The target is the RWD domain-containing protein of Hymenolepis diminuta.

Target sequence: MSLLEFEMVGIKSAIESEDQMQYEYVDDTSSQFVIQRVFARPVTYIFHIPSNYPREIPTFQYIGEEARLVNSVNAFPDTDRTLTRLFLRVIFLDYLRYNIPFPDCFMAIDPIFYLYLQNQYESSTE

Starting minibinder sequence: RREREAIAAVVDEYYRRMDAVIEEAAEEIDDDEEFFARIMTQEPPLSRIAIELLARLGRDGGFFGPYARYLQ

Computed backbone of the complex, before any changes:
């Protein structure tokens, strides 16, 4: 089992359990993982998986109303080393944007990274 | 709040060190299954104090309980 195979099992299971943002699975190839968020304003999330992952890190783009492309390095100052971390950061920011509590199904994928994300994005609540 | 700052320091240390572990393994190991086994059997690269803090938070928060085994 590769790291990518292990990660995809967890990610897909969480997407199937989630019902607030209504993420829909669009595509899964060796080079791309694509989901669509249906809630509110539809957005397509594209995770590019390099052929030598995990030696190279994944990148992230999204397509929404403005057709903006977002590179994970430019949009997320802390470079995420694994697909799981990149995915969780993107999903966390979705829930944060709409002020919806982050669901247990995603927290369970990596509870320590969830704490990291809370501290990174919610520390200003002091 | 001091507790919040301590948590932030511990999780930052964890991810910095895990990233270093992943990068080093990627340079040394070409086989995907061997690489996965290395990463998944890696003990947390944290100080004993940091592990104890996460284990306590796992007891209080409910979902960090897996870290209690590293204090055994």
């Amino acid at each position: 089992m590769s790291l990518l195979e292990f990660e995809m099992v967890g990610i897909k299971s969480a997407i199937e359990s989630e019902d607030q943002m209504q993420y829909e699975y669009v595509d899964d190839t060796s080079s791309q993982f694509v989901i669509q968020r249906v809630f509110a304003r539809p957005v397509t999330y594209i995770f590019h998986i390099p052929s030598n992952y995990p030696r190279e890190i994944p990148t992230f783009q999204y397509i929404g109303e403005e057709a903006r492309l977002v590179n994970s390095v430019n949009a997320f100052p802390d470079t995420d080393r694994t697909l799981t971390r990149l995915f969780l950061r993107v999903i966390f920011l979705d829930y944060l944007r709409y002020n919806i509590p982050f669901p247990d199904c995603f927290m369970a994928i990596d509870p320590i990274f969830y704490l990291y994300l809370q501290n990174q994005y919610e520390s200003s609540t002091e | 709040r001091r507790e919040r700052e301590a948590i932030a320091a511990v999780v930052d240390e964890y991810y910095r060190r895990m990233d270093a572990v992943i990068e080093e393994a990627a340079e040394e190991i070409d086989d995907d299954e061997e690489f996965f086994a290395r990463i998944m059997t890696q003990e947390p690269p944290l100080s004993r104090i940091a592990i104890e803090l996460l284990a306590r938070l796992g007891r209080d928060g409910g979902f960090f309980g897996p870290y209690a085994r590293y204090l055994q």

All structures and outcomes described here are computed predictions, not experimental measurements.

## Trial 1: A26L and F36L

Compared with the starting design, the binder carrying A26L and F36L shows a predicted gain in affinity. In helix 1, A26 rests against the target's R55. The longer leucine also reaches the target's P54 and forms a backbone hydrogen bond to R55. In helix 2, L36 keeps the phenylalanine's contacts with the target's M1, L3 and F6, giving up S2. The binder's E23 also stops packing against the target's R81.

The wider nonpolar contact at position 26 plausibly helps, though the two mutations cannot be judged separately. This variant becomes the template, the design on which further mutations are made.

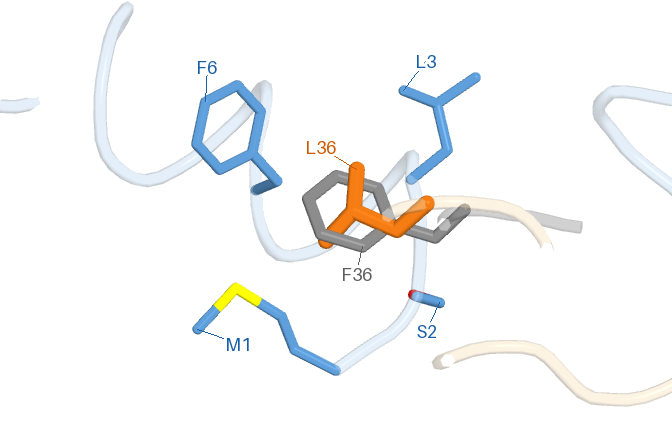
F36L beside the target's M1, S2, L3 and F6, with the old side chain gray, the new one orange and target residues blue. Each close-up shows one of several predicted models, with close polar atoms joined by dashes; the text goes by what most predictions agree on, which may be fewer bonds.

## Trial 2: E23M and E33N

The predicted effect of E23M and E33N is to weaken binding. E23, in helix 1, forms a salt bridge with the target's R81, whereas the uncharged methionine only grazes the target's R55. In helix 2, N33 preserves the glutamate's hydrogen bond to the backbone of the target's M1. Nearby, the binder's I22 loses contact with R81, and L26 loses its hydrogen bond. The broken charge pair is a likely cause, and the template is retained.

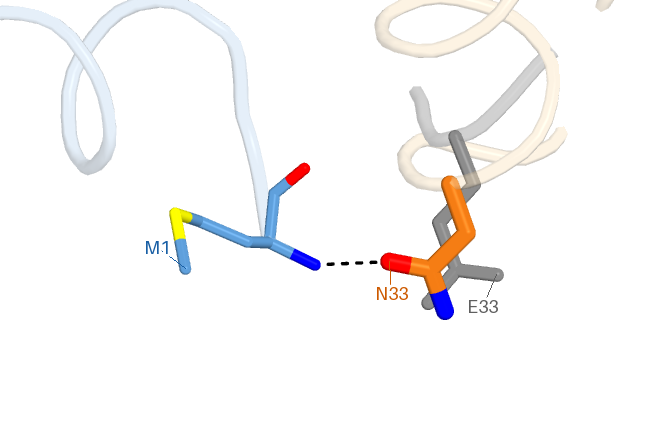
E33N beside the target's M1.

## Trial 3: L26E and Y67R

The binder is altered by L26E and Y67R, and its predicted grip is greatly loosened. In the template, L26 lies against the target's P54 and R55, and the loop residue Y67 against the target's P111. The variant has no reliable modelled placement, so its contacts are unknown. Both mutations put a charge where a side chain had been packing, which may be why they are poorly tolerated together. Neither is kept.

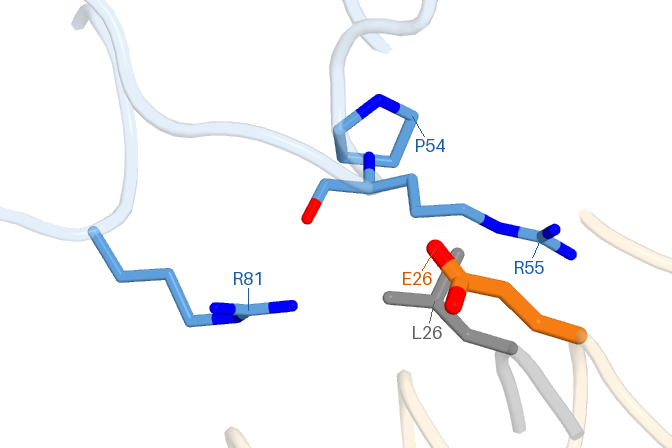
L26E with the target's P54, R55 and R81.

## Trial 4: V11L and P66R

If V11L and P66R are applied, predicted binding rises sharply. In helix 1, V11 contacts the target's I112 and Y116, while leucine contacts L115 and Y116. The neighboring binder residue D12 gains a hydrogen bond to Y116. In helix 3, P66 has no stable partner, and arginine just brushes the target's A108 and I109.

Leucine's extra reach may suit this hydrophobic patch, but replacing a proline can also change the backbone, so the credit remains shared. Both mutations enter the template.

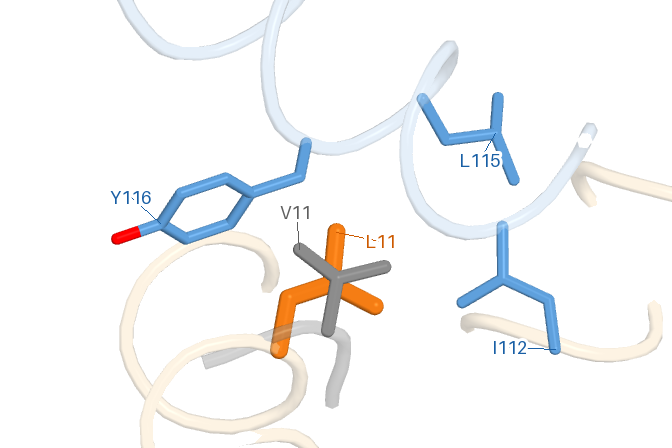
V11L with the target's I112, L115 and Y116.

## Trial 5: G62P and Y67T

Bearing G62P and Y67T, the binder is predicted to bind less strongly. Position 62, in helix 3, makes no lasting target contact with either residue. Y67 now rests on the target's F6, whereas the smaller threonine lies against the target's P111. New packing by the binder's D12 on the target's Y116, and by L71 on the target's I112, does not make up the difference. Losing the aromatic ring or stiffening a flexible glycine position could each be costly. The template stands.

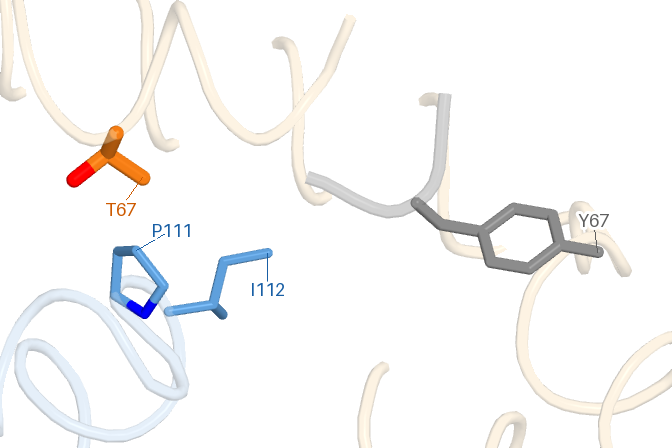
Y67T near the target's P111 and I112, with the old binder superimposed on the new pose.

## Trial 6: M18L and L57M

For M18L with L57M, the predicted change in binding is a decrease. Position 18, in helix 1, only skims the target's R85 before and after. L57, in helix 2, sits against the target's Y114 and L115, but methionine holds no steady contact, and the binder shifts on the target. A branched leucine may fit here in a way that a flexible chain of similar size does not. Both mutations are dropped.

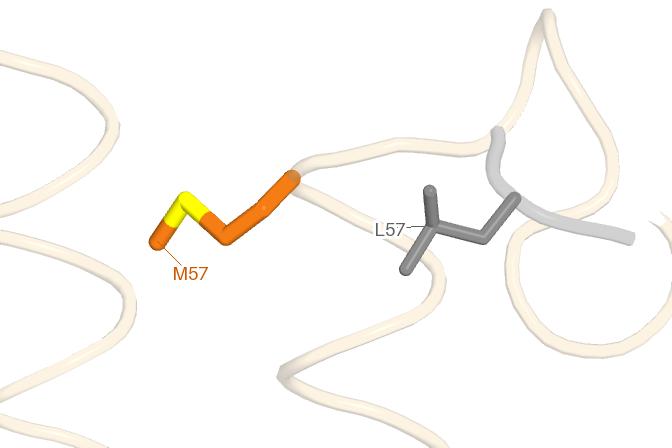
L57M, with the old binder superimposed on the new pose and no target residue near enough to draw.

## Trial 7: D19E and L57I

Relative to the template, the binder carrying D19E and L57I shows a large predicted loss of affinity. D19, in helix 1, packs against the target's R81 and forms a salt bridge with its R85, while L57 meets the target's Y114 and L115. No dependable pose emerges for the variant. Glutamate keeps the charge and isoleucine the hydrophobicity, which suggests that length or branching matters at one or both sites. The template is unchanged.

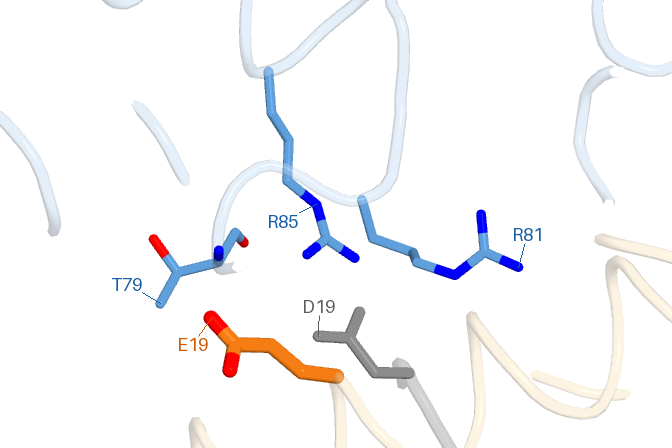
D19E near the target's T79, R81 and R85, with the variant superimposed on the template's pose.

## Trial 8: Y15F and R59P

Y15F and R59P probably weaken predicted binding. In helix 1, Y15 nestles among the target's R85, I112, F113 and Y116 and hydrogen-bonds to the F113 backbone. Phenylalanine keeps the packing but lacks the hydroxyl for that bond. The loop residue R59 pairs with the target's D104 and touches its P111, and proline does neither. Elsewhere, the binder's R4 and I39 gain contacts with the target's N119 and L3, respectively. Either lost polar interaction could matter, and the variant is set aside.

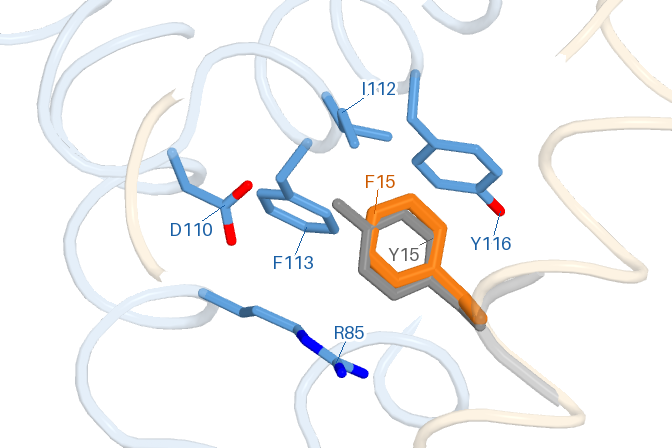
Y15F with the target's R85, D110, I112, F113 and Y116.

## Trial 9: R59K and R66I

R59K and R66I are introduced, and the binder's predicted hold slackens. Although still positive, K59 retains neither the salt bridge to the target's D104 nor the contact with its P111. I66 trades arginine's light touch on the target's A108 and I109 for packing on M107, and the pose moves. Since both lysine and proline lose the contacts at position 59, arginine's reach and broad charged group may be needed to make them. The template stays.

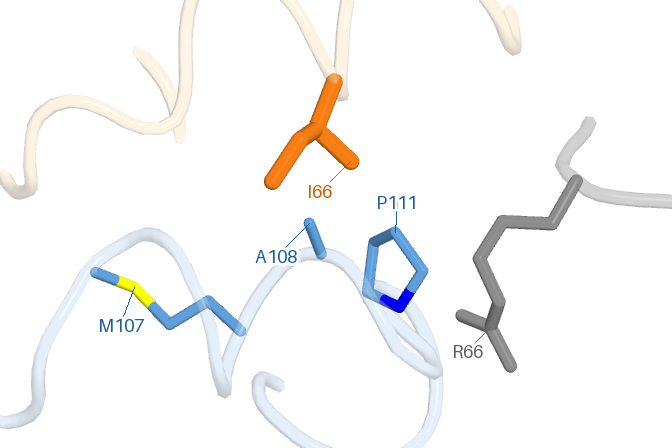
R66I near the target's M107, A108 and P111, with the old binder superimposed on the new pose.

## Trial 10: L11E

If L11E is applied alone, predicted binding falls steeply. The leucine lies against the target's L115 and Y116, and with glutamate the binder cannot be placed with confidence. Burying a carboxylate there would likely strip away its water without supplying an opposite charge. Valine and leucine both avoid that cost, and L11 is retained.

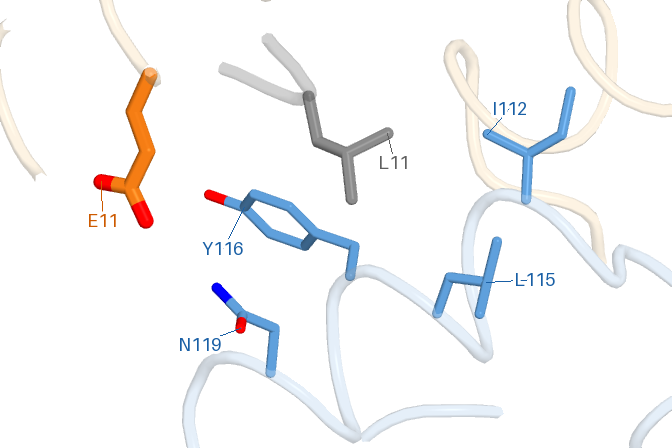
L11E near the target's I112, L115, Y116 and N119, with the variant superimposed on the template's pose.

## Trial 11: I49E

Bearing I49E, the binder is expected to bind more weakly. Neither side chain at this helix 2 position has a stable target contact, so the interface offers no explanation. The isoleucine may support the binder's own fold, and it is kept.

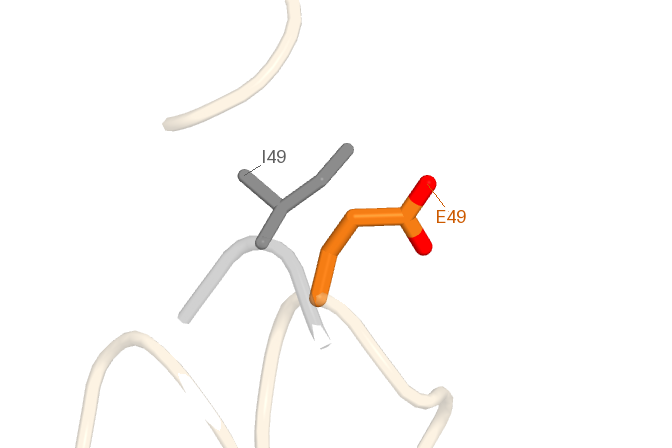
I49E, with the old binder superimposed on the new pose and no target residue within drawing range.

## Trial 12: E33G

For E33G, the computed change in binding is a decrease. E33 hydrogen-bonds to the backbone of the target's M1, which glycine scarcely reaches. The lost bond may account for this, as may glycine's tendency to destabilize a helix. E33 remains in the template.

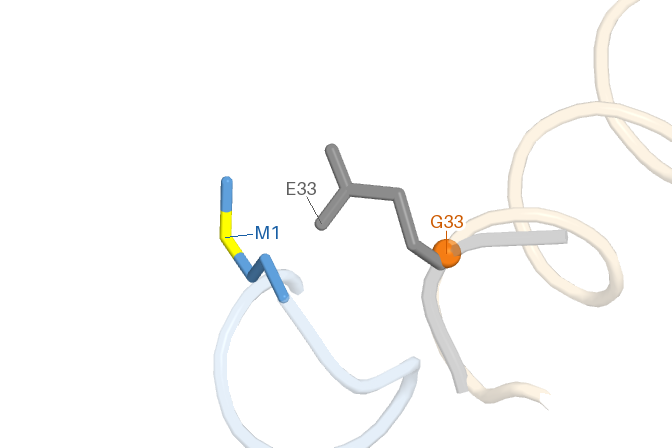
E33G beside the target's M1.

## Trial 13: Y15E and R66L

Compared with the template, the binder carrying Y15E and R66L loses much of its predicted affinity and has no trustworthy pose. R66 makes only glancing contact with the target's A108 and I109, whereas Y15 is surrounded by the target's R85, I112, F113 and Y116. Replacing that ring with a charge in a largely hydrophobic site is the likelier cause, though it is not isolated. Neither mutation is adopted.

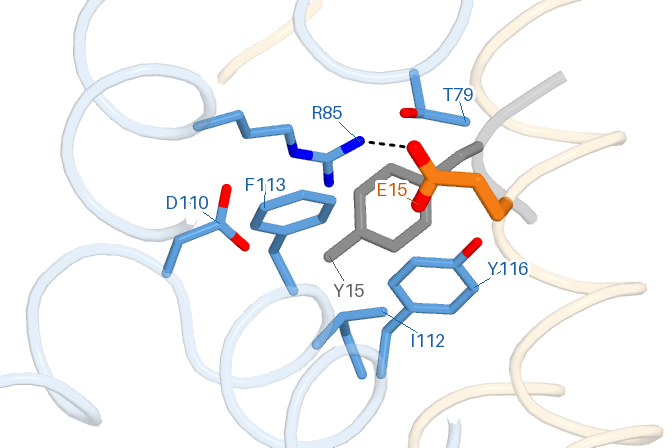
Y15E with the target's T79, R85, D110, I112, F113 and Y116.

## Trial 14: R48Q

The predicted effect of R48Q is weaker binding. This helix 2 position has no persistent target contact as arginine or glutamine. The pose shifts, but the contacts do not reveal why. The template keeps R48.

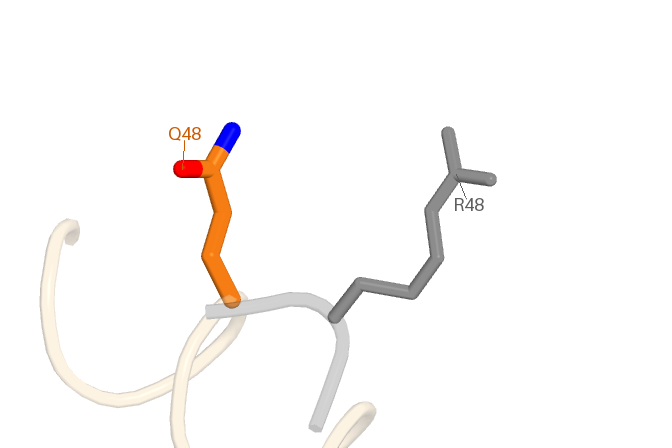
R48Q, with the old binder superimposed on the new pose and no target residue close enough to show.

## Trial 15: L54I and Y67L

The binder is altered by L54I and Y67L, and its modelled grip loosens. In helix 2, L54 spans the target's P111, I112 and L115, while isoleucine reaches only L115. L67, like threonine earlier, meets the target's P111 instead of F6. The binder repositions, and its R66 gains a salt bridge to the target's D104. That bridge apparently cannot offset the altered packing, and the template is retained.

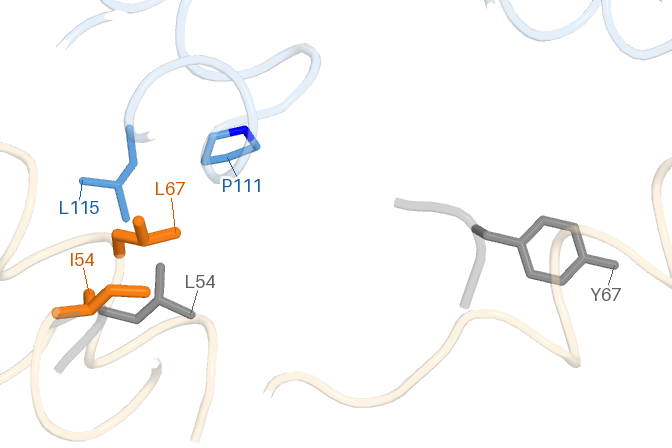
Y67L and L54I near the target's P111 and L115, with the old binder superimposed on the new pose.

## Trial 16: Y15F

If Y15F is applied by itself, predicted binding goes down. The ring still packs among the target's R85, I112, F113 and Y116, but the hydrogen bond to the F113 backbone disappears. Because only the hydroxyl is removed, this trial suggests that the bond contributes beyond the ring's packing. Y15 stays.

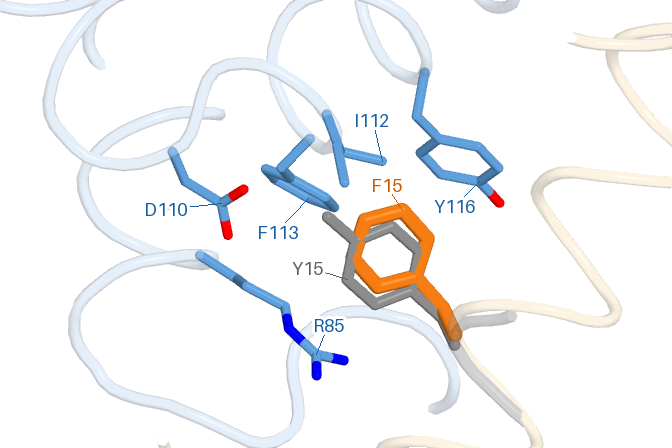
Y15F alone, with the target's R85, D110, I112, F113 and Y116.

## Trial 17: S47A

Bearing S47A, the binder is predicted to bind more strongly. The serine, in helix 2, has no steady target contact, while alanine lightly touches the target's I112. Farther away, the binder's Y67 gains a hydrogen bond to the target's D104. Alanine favors helices and suits a nonpolar neighbor, so it may help settle the binder against the target. S47A joins the template.

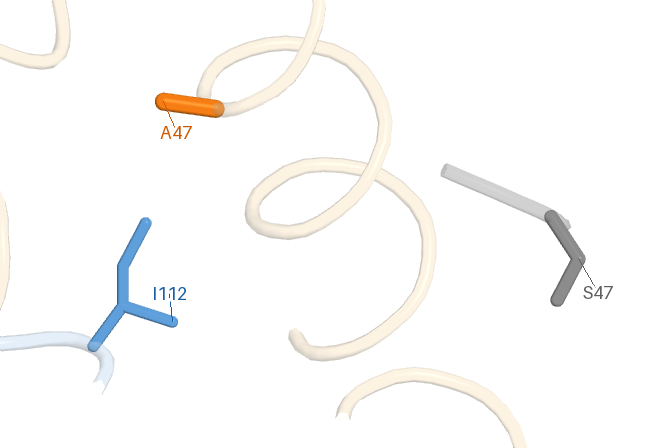
S47A beside the target's I112, with the old binder superimposed on the new pose.

## The resulting design

The best design carries V11L, A26L, F36L, S47A and P66R. It has a confidently modelled interface and is predicted to bind far better than the starting design.

Final sequence: RREREAIAAVLDEYYRRMDAVIEEALEEIDDDEEFLARIMTQEPPLARIAIELLARLGRDGGFFGRYARYLQ

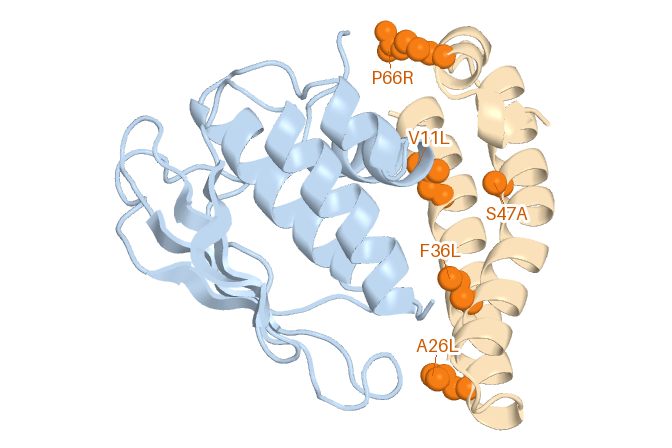
The final complex, with the target pale blue, the binder pale orange and side chains that differ from the start as orange spheres.

## What this target wants

The predictions favor hydrophobic coverage of the target's P111, I112, L115 and Y116, supplied by the binder's L11, Y14, Y15, I51, F63 and F64. Position 15 is best served by tyrosine, with both its ring and its hydroxyl, and the neighboring target surface suits alanine at 47 better than serine. A second nonpolar region, the target's M1, L3, F6 and P54, is covered by the binder's L26, F35, L36 and M40.

Around these patches, the models favor complementary polar groups. The binder's acidic D19, E23 and D30 pair with the target's R85, R81 and R55, respectively, and E33 bonds to the target's M1 backbone. The binder's R66 and Y67 engage the target's D104.

The predictions disfavor charge at packing positions, most clearly 11 and possibly 15 and 26. They also caution against seemingly conservative swaps at 19, 54, 57 and 59, although these were tested only in pairs. Even I49 and R48, which have no steady target contact, are better left in place than changed to glutamate and glutamine.